# Designing a minibinder for a DUF3786 protein

The target was a DUF3786 domain-containing protein from Nitrospirota, or possibly one domain of it.

Target sequence: MRTKGRGEFTGKWISFSELRGGFVKTSSFLRDCEEPLRRLMDENLKGVTVLLNRLGGHSVSGYPADAAWAIDLLPKVRSLILYRSADDDFPSSLTILFDSVTGQFLDVESIVFLCEGLVHTITGMLRKPPHVSIHQES

Its site joined a helical surface, running from Glu109 to Met125, with the strand from Ile71 to Leu74, the adjoining Pro75 and the stretch from Asn53 to His58. The binder had 70 residues and met this site with two helices.

Starting design: DKKKKKRKEEEEELEEEEEEEDEENDSRFLMFEIFRFLAEKLRKTGGGSKTAKRLKLLLAIFFRIMKSLA

Co-folded model of the target and the binder:
């Protein structure tokens, strides 16, 4: 479904598999993006939450999830991350959704690259806590 | 202070007239980190591949966006 504006956000979240061409890449997206991020949240939900907020994301409510965040990977690429912690009946789960306009700008391989980049950034920040900014003397 | 930080501003963000922890800075940091990740991924990718072509196009989009924010 196309928006009427020139690539304006629609406010409708869709899954990676719903993107044009996403169905055939769903396993790669799970393996390279959703699963690594899910594991990071299982290990350190508070730390990942802090980092998402520092990277320009913010917590949102009203979704069927234990925690949810909206974050822009690019000014026109808005994503929603939904996380459920494990319970007695189900293992933990994580899903990354996108505003439906996203496919107008990027093909699914590019979207995988963006999300890999997000995961890589968070992973690096968790392993190397934010050190004092690179100091520069005046 | 403003005189010596021109280099830093060009690397990361425009004038810094905003405060050090504003949201604009945070989203720029993410974009720069993703850009670095993509550039490294391209360096590891064979030059004539479809993957390399897509990475180059995506990096060009990042470059234009980051330049417009500078």
């Amino acid at each position: 479904m196309r928006t009427k504006g020139r690539g304006e956000f629609t406010g409708k979240w869709i899954s990676f598999s719903e993107l044009r061409g996403g169905f055939v890449k769903t396993s790669s997206f799970l393996r390279d993006c959703e699963e690594p991020l899910r594991r990071l949240m299982d290990e350190n939900l508070k730390g990942v939450t802090v980092l998402l907020n520092r990277l320009g994301g913010h917590s949102v409510s009203g979704y069927p999830a234990d925690a949810a965040w909206a974050i822009d990977l690019l000014p026109k690429v808005r994503s929603l991350i939904l996380y459920r912690s494990a319970d007695d009946d189900f293992p933990s789960s994580l899903t990354i959704l996108f505003d439906s306009v996203t496919g107008q700008f990027l093909d699914v391989e590019s979207i995988v690259f963006l999300c890999e980049g997000l995961v890589h950034t968070i992973t690096g920040m968790l392993r190397k806590p934010p050190h004092v900014s690179i100091h520069q003397e005046s | 202070d403003k005189k010596k930080k021109k280099r830093k501003e060009e690397e990361e963000e425009l004038e810094e007239e905003e405060e050090e922890e504003d949201e604009e800075n945070d989203s720029r940091f993410l974009m720069f980190e993703i850009f670095r990740f993509l550039a490294e991924k391209l360096r590891k990718t064979g030059g004539g591949s479809k993957t390399a072509k897509r990475l180059k196009l995506l990096l060009a989009i990042f470059f234009r966006i980051m330049k417009s924010l500078a």

Every structure here, and every gain, loss or tie, was computed rather than measured. All substitutions were in the binder, and each mutant was built from and compared with the best design so far.

## Lys4→Val/Lys8→Arg/Leu30→Phe/Ile34→Val

In the binder's first helix, Leu30 lay against the target's Leu55, Ile71, Leu118 and Thr121, and Ile34 against its Gly117. Neither lysine made lasting contact. The modelled interaction got much weaker. Phe30 traded the target's Ile71 for Leu73, Val34 kept Gly117, and the binder shifted, perhaps to accommodate the bulky ring.

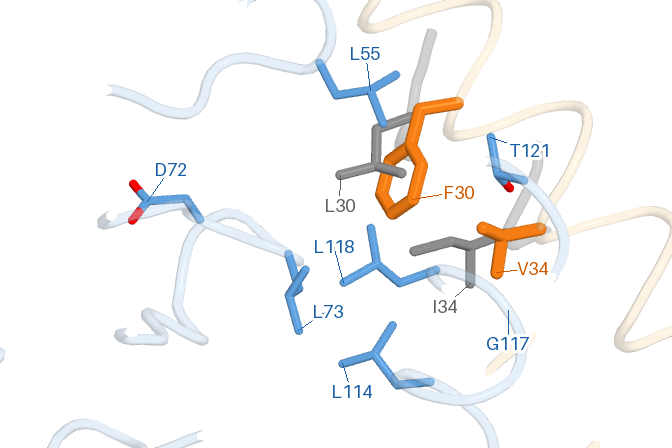
Leu30→Phe/Ile34→Val near the target's Leu55, Leu73 and Gly117, with old side chains gray, new ones orange and target residues blue. In every panel, a dashed line is a polar contact in that particular model; the text counts only contacts that most of the models share.

## Asp26→Lys/Ile61→Val

The binder's Asp26 only grazed the target's Arg54, Leu55 and Gly56, while Ile61, in the second helix, brushed its Leu106. This pair was predicted to boost binding and became the best design so far. Lys26 settled against all three of its neighbours, Val61 made no lasting contact, and the binder's Glu23 gained a hydrogen bond to the target's His58. Lysine's longer reach may have helped, although neither substitution was tried alone.

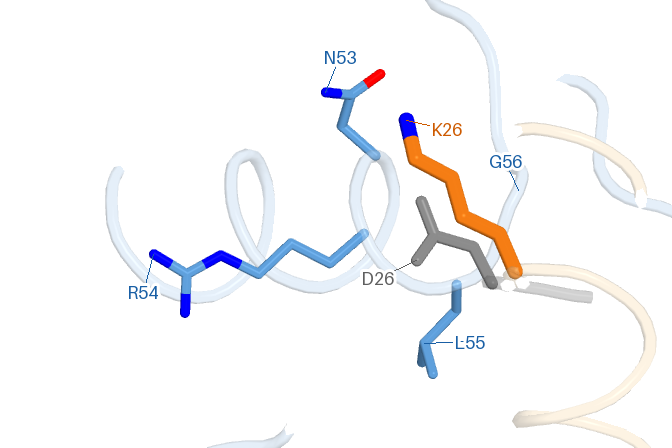
Asp26→Lys beside the target's Asn53, Arg54, Leu55 and Gly56.

## Leu30→Asn/Leu38→Phe/Phe62→Met/Arg64→His

The binder's Leu30 sat among the target's Leu55, Ile71 and Leu118. Leu38 met the target's Phe113, Phe62 met its Leu74 and Leu114, and Arg64 was free. The mutant was expected to be a far weaker binder. It could not be placed reliably, possibly because polar asparagine suited a hydrophobic patch poorly.

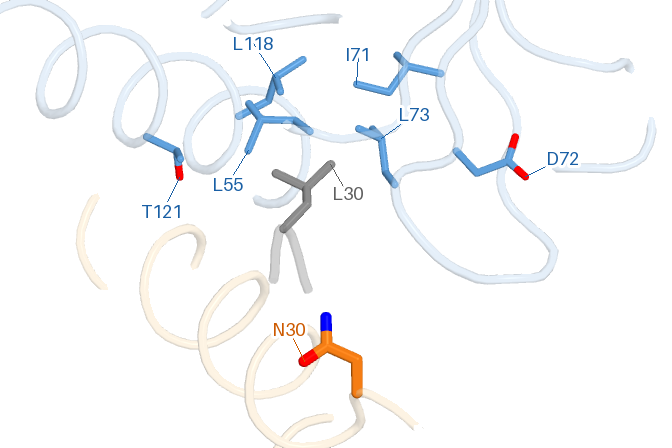
Leu30→Asn, overlaid near the target's Leu55, Ile71 and Leu118.

## Ile34→Leu/Arg54→Glu/Leu58→Ala/Phe62→Thr

Ile34 rested on the target's Gly117. In the binder's second helix, Arg54 formed salt bridges with the target's Asp107 and Glu109, Leu58 covered its Ser110, Phe113 and Leu114, and Phe62 touched its Leu74 and Leu114.

Surprisingly, predicted binding held about level, so the best design so far stayed. Glu54 faced a like charge in the target's Glu109, Ala58 kept only Ser110, and Thr62 only Leu74. Leu34, however, added the target's Leu73 and Leu114, which may have offset those losses.

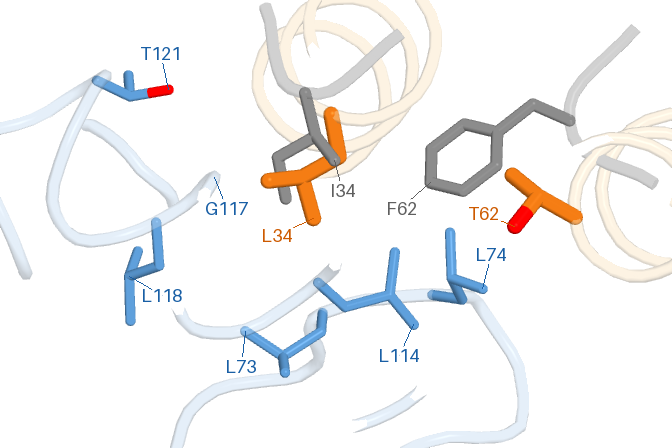
Ile34→Leu/Phe62→Thr near the target's Leu73, Leu74, Leu114 and Gly117.

## Met31→Val/Leu55→Lys

The binder's Met31 lay on the target's Leu74 and Pro75, and the binder's Leu55 on the target's Phe113. These substitutions were predicted to diminish binding sharply. Val31 only skimmed the strand, Lys55 left Phe113, and the binder slid, breaking its salt bridge to Asp107. Lost hydrophobic packing was a plausible cause.

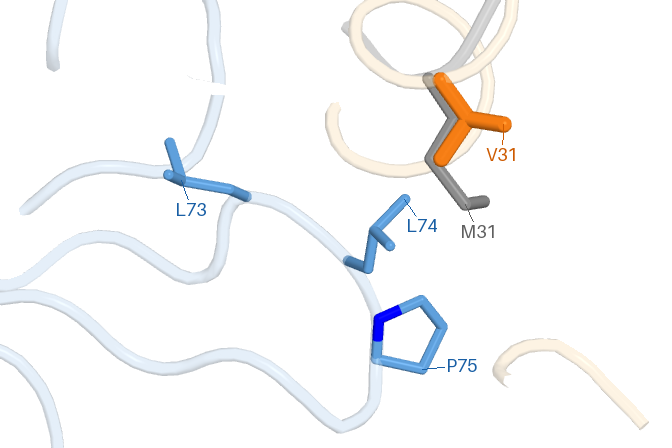
Met31→Val beside the target's Leu73, Leu74 and Pro75.

## Lys26→Arg/Leu30→Met/Ile34→Tyr/Val61→Tyr

Lys26 leaned on the target's Arg54 to Gly56, Leu30 on its hydrophobic patch and Ile34 on its Gly117, while Val61 had no regular partner. The modelled interaction got far weaker, and no dependable pose emerged. A glycine lets a neighbouring helix come close, so tyrosine opposite Gly117 may have been too large.

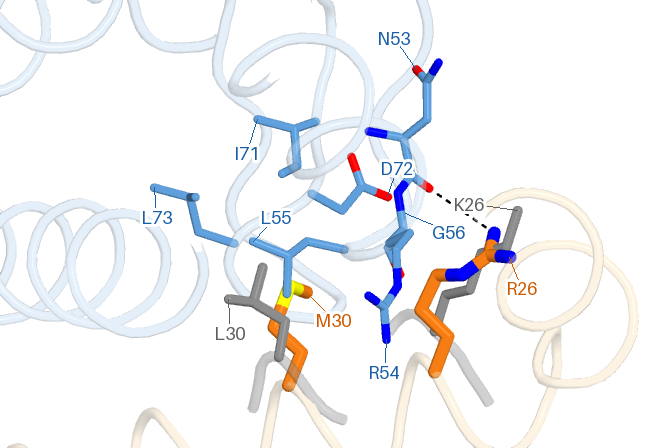
Lys26→Arg/Leu30→Met near the target's Arg54, Leu55 and Ile71.

## Met31→Arg/Ile65→Leu

Both old residues touched the target's Pro75, and Met31 also met its Leu74. A weaker binder was expected from this pair. Leu65 kept the proline, but Arg31 instead hydrogen-bonded to the backbone of the target's Leu55, and the pose moved. The charged side chain probably fitted the nonpolar surface less well.

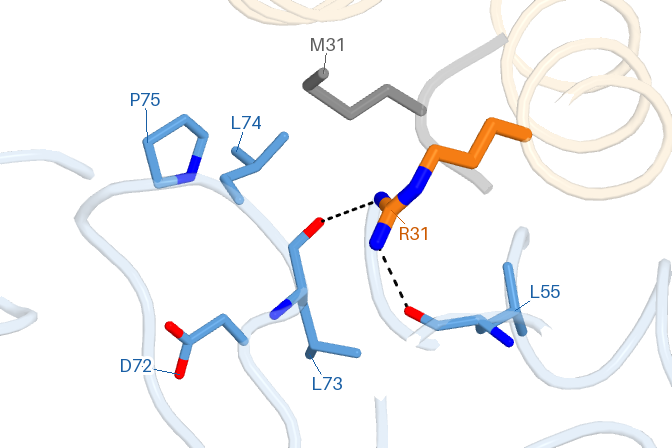
Met31→Arg near the target's Leu55, Leu74 and Pro75.

## Phe37→Val/Arg54→Ile

The binder's Phe37 spread over the target's Glu116, Gly117 and His120, and the binder's Arg54 paired with Asp107 and Glu109. Predicted binding fell steeply. The binder adopted another pose, in which neither new residue held the target. Since an earlier mutant had tolerated losing the arginine, the missing ring was the likelier cause.

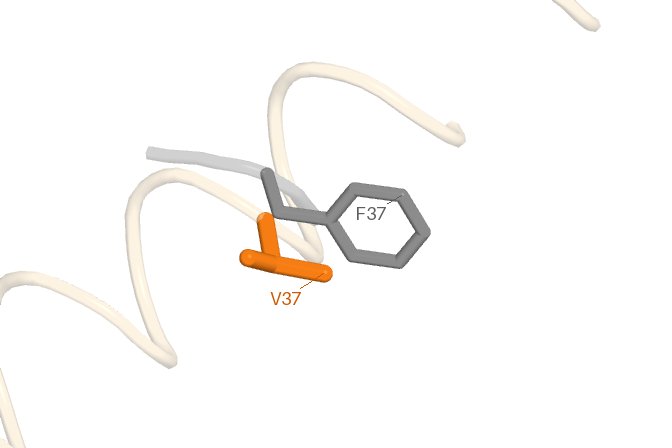
Phe37→Val in an overlay, with no target residues drawn.

## Glu23→Ile/Lys26→Arg

Glu23 hydrogen-bonded to the target's His58, and Lys26 lay along its Arg54 to Gly56. The modelled interaction was essentially unchanged, and the pair was not kept. Arg26 preserved lysine's contacts, as a similarly long side chain might. Ile23 lost the hydrogen bond, which therefore seemed dispensable.

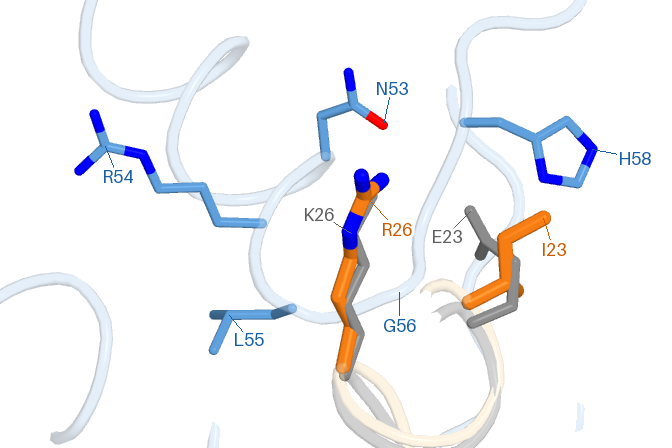
Glu23→Ile/Lys26→Arg near the target's Arg54, Gly56 and His58.

## Phe29→Asn/Phe37→Asn/Arg54→Asn/Phe62→Glu

Phe29 covered the target's Leu55 and Met125, Phe37 its helix around Gly117, and Phe62 its Leu74 and Leu114. The binder's Arg54 supplied salt bridges. This mutant was predicted to bind far more weakly and had no trustworthy placement. Exchanging three aromatic rings for polar groups probably removed too much hydrophobic surface.

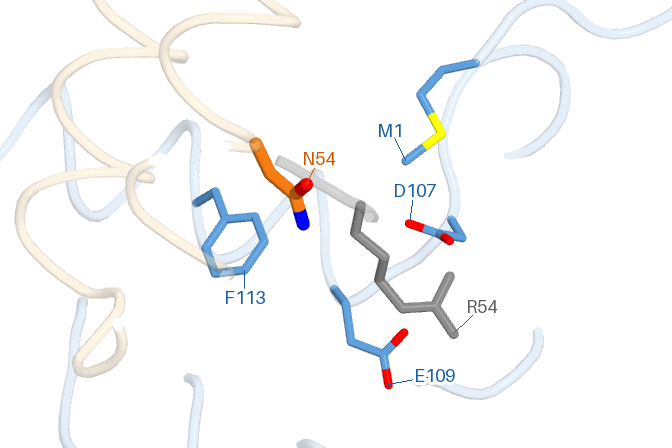
Arg54→Asn, overlaid near the target's Asp107, Glu109 and Phe113.

## Glu33→Gln/Ile34→Val/Phe37→Trp/Lys41→Tyr

Along the binder's first helix, Glu33 met the target's Thr121, Ile34 its Gly117, and Phe37 its Glu116, Gly117 and His120. Lys41 lay on the target's Phe113 and formed a salt bridge with Glu116. The substitutions greatly diminished predicted binding, leaving the pose uncertain. Larger rings may have crowded the helix, and tyrosine could not replace lysine's charge.

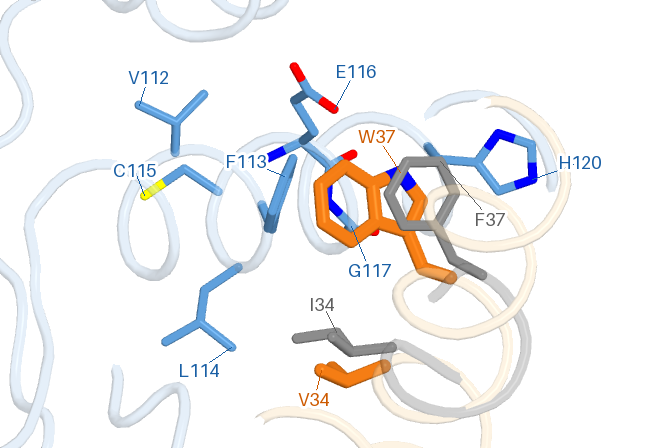
Ile34→Val/Phe37→Trp, overlaid near the target's Glu116, Gly117 and His120.

## Lys26→Leu/Leu30→Ile/Lys41→Gln/Leu55→Phe

Lys26 and Leu30 flanked the target's Leu55, while the binder's Lys41 and Leu55 shared the target's Phe113. A much weaker binder was expected. It docked differently, with none of the new residues in lasting contact. Disturbing both ends of the interface may have been too much.

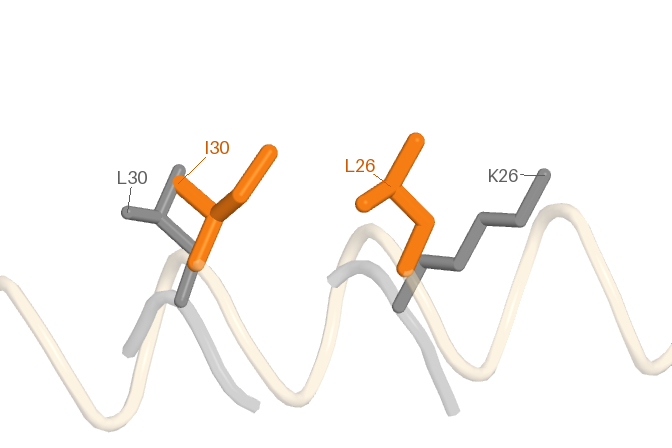
Lys26→Leu/Leu30→Ile in an overlay, with no target residues drawn.

## Met31→Ile/Arg54→Lys

Met31 touched the target's Leu74 and Pro75, and the binder's Arg54 bridged to Asp107 and Glu109. Predicted binding stayed much the same, and the best design so far was retained. Ile31 made only light contact, and Lys54 kept the bridge to Asp107. Preserving each position's chemical character apparently sufficed.

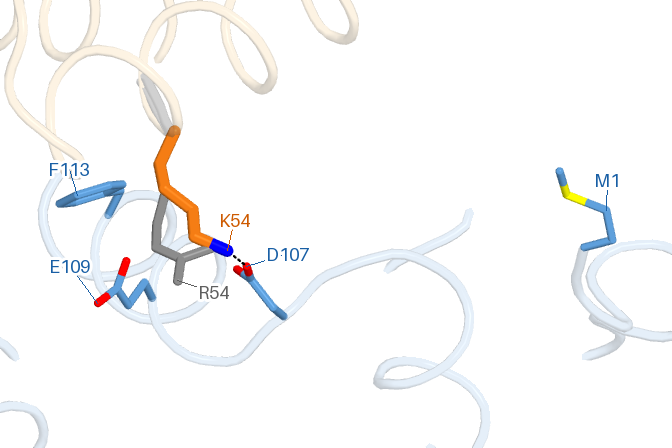
Arg54→Lys near the target's Asp107, Glu109 and Phe113.

## Thr51→Trp/Arg64→Glu

In the binder's second helix, Thr51 just reached the target's Phe113, and Arg64 had no partner. The modelled interaction got weaker. Yet Trp51 gained packing on the target's Glu109 and Phe113, and Glu64 stayed clear, so the contacts did not explain the decline.

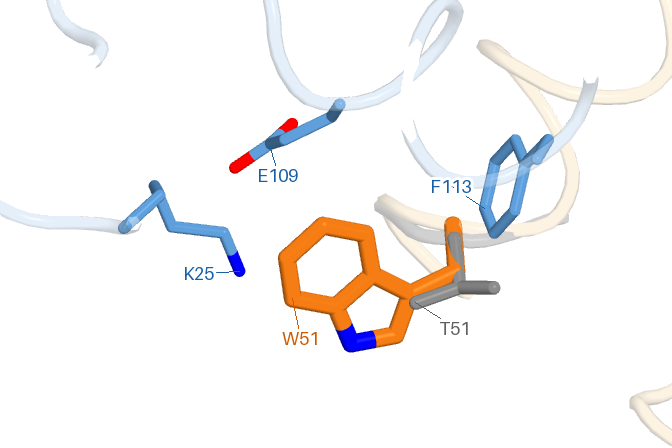
Thr51→Trp near the target's Glu109 and Phe113.

## Glu23→Asp/Lys41→Tyr/Leu55→Glu/Arg64→Gln

Glu23 bonded to the target's His58, and Arg64 was free. The binder's Lys41 and Leu55 lay on the target's Phe113, with the lysine also pairing with Glu116. A large loss of binding was predicted, with no convincing pose. Removing a positive charge and adding a negative one probably suited this acidic helix badly.

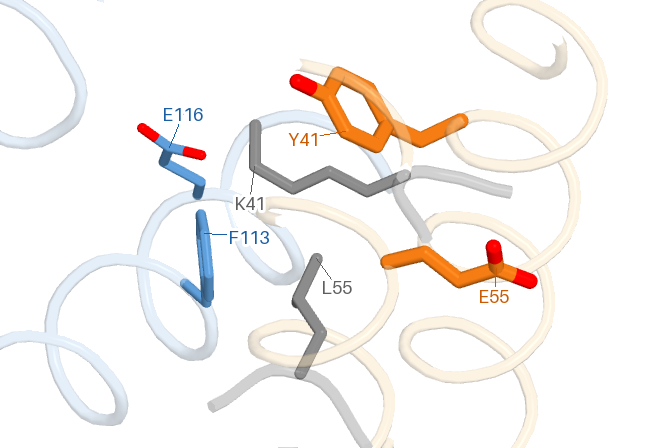
Lys41→Tyr/Leu55→Glu near the target's Phe113 and Glu116.

## Lys26→Met/Ile34→Val/Phe37→Leu/Lys41→Ala

Lys26 touched the target's Arg54 to Gly56, while Ile34, Phe37 and Lys41 lined its helix from Phe113 to His120. The mutant was expected to be a much weaker binder. It took a different pose, with all four positions disengaged. Shrinking three neighbouring side chains likely left too little to grip that helix.

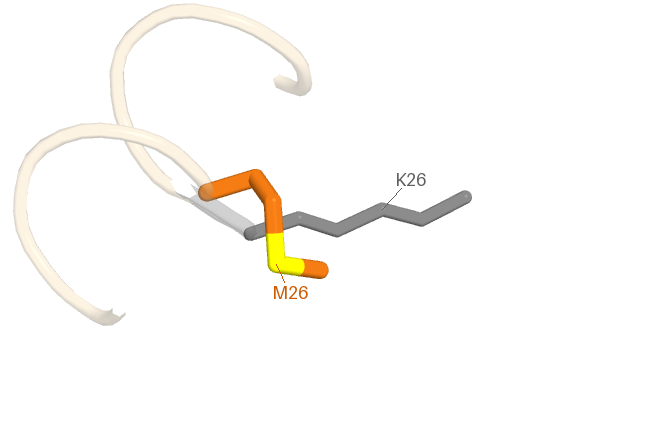
Lys26→Met in an overlay, with no target residues drawn.

## Leu30→Gly/Glu33→Asn/Arg54→Lys/Leu57→Lys

Leu30 filled the target's hydrophobic patch, and Glu33 met its Thr121. The binder's Arg54 paired with Asp107 and Glu109, while Leu57 was unengaged. Together the substitutions were predicted to diminish binding. Asn33 and Lys54 kept those partners, and Lys57 stayed free, but Gly30 merely grazed the target's Leu55. Suspicion fell on glycine, which removes packing and tends to destabilize helices.

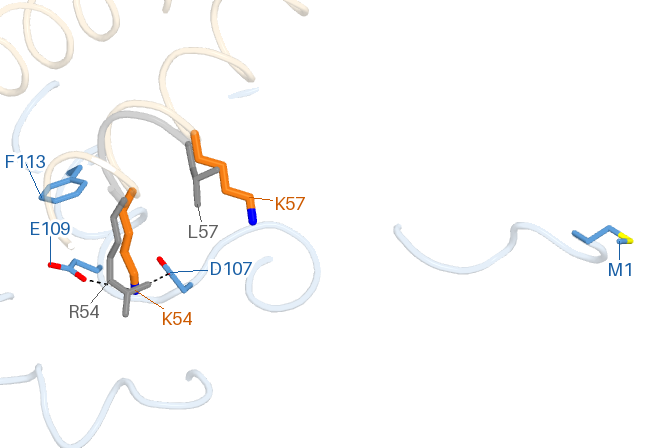
Arg54→Lys/Leu57→Lys near the target's Asp107, Glu109 and Phe113.

## Ser27→Gln/Arg36→Lys/Ser49→Thr/Leu69→Met

The binder's Ser27 brushed the target's Leu55. Arg36, Leu69 and the loop residue Ser49 made no lasting contact. The modelled interaction got stronger, making this the best design so far. Gln27 reached the target's Pro75, and the binder's Leu30 picked up Leu73. With the other new residues still off the interface, glutamine's reach was a plausible but unproven explanation.

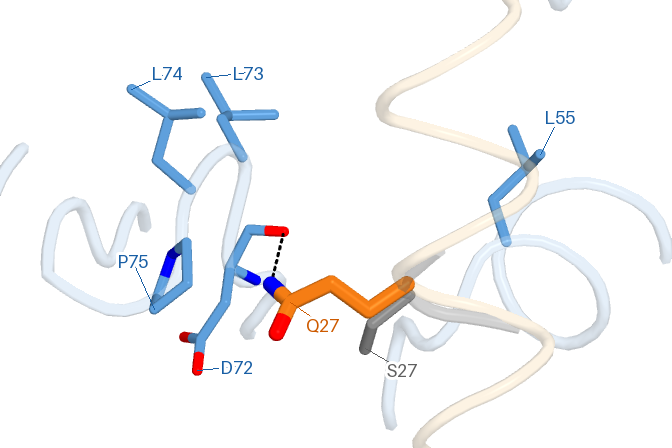
Ser27→Gln near the target's Leu55, Leu73 and Pro75.

## Lys26→Glu/Leu38→Val/Leu55→Ile/Ile65→Leu

Lys26 now hydrogen-bonded to the backbone of the target's Asn53 and lay on its Arg54 and Gly56. The binder's Leu38 and Leu55 touched the target's Phe113, and Ile65 its Pro75. Predicted binding dropped heavily. Glu26 formed a salt bridge with the target's Arg54, and Val38 added Leu114, but the pose shifted and both Ile55 and Leu65 lost contact. The new charge pair apparently could not repay the disturbed packing.

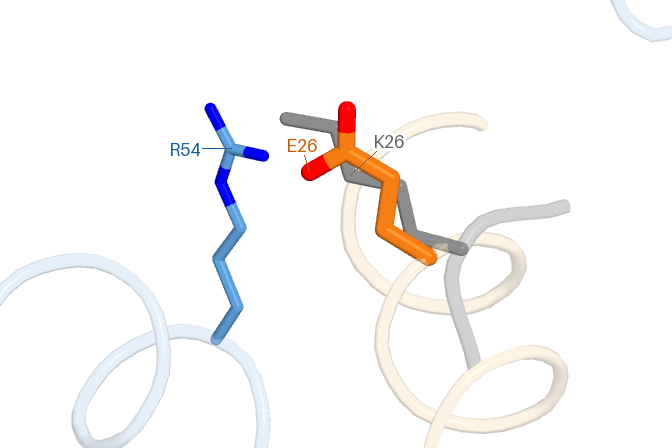
Lys26→Glu in an overlay beside the target's Arg54.

## What the target wanted

The best design overall carried Asp26→Lys/Ser27→Gln/Arg36→Lys/Ser49→Thr/Ile61→Val/Leu69→Met. It was expected to be a stronger binder than the start, and its interface was modelled with confidence.

Final design: DKKKKKRKEEEEELEEEEEEEDEENKQRFLMFEIFKFLAEKLRKTGGGTKTAKRLKLLLAVFFRIMKSMA

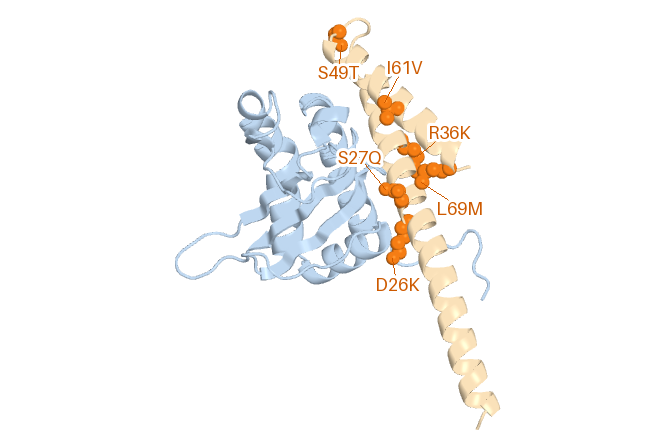
The final complex, with the target pale blue, the binder pale orange and side chains that differ from the start as orange spheres.

Because substitutions always came in groups, the lessons for single positions remained inferences. The predictions favored a hydrophobic core on the binder: Phe29 and Leu30 around the target's Leu55, isoleucine or leucine at 34 over Gly117, and Phe37 beside His120. They also favored the binder's Leu38, Lys41 and Leu55 around the target's Phe113, with the lysine paired to Glu116. Every mutant that replaced the binder's Leu30, Phe37, Lys41 or Leu55 was predicted to bind more weakly.

At the rim, the predictions favored lysine or arginine at binder position 26, glutamine at 27, and methionine or isoleucine at 31. The binder's Glu23, Arg54, Leu58 and Phe62 made contacts but proved replaceable in some combinations. The changes to avoid, by these predictions, were polar or very small residues in that core, bulkier rings within it, and new contacts gained at the expense of existing packing.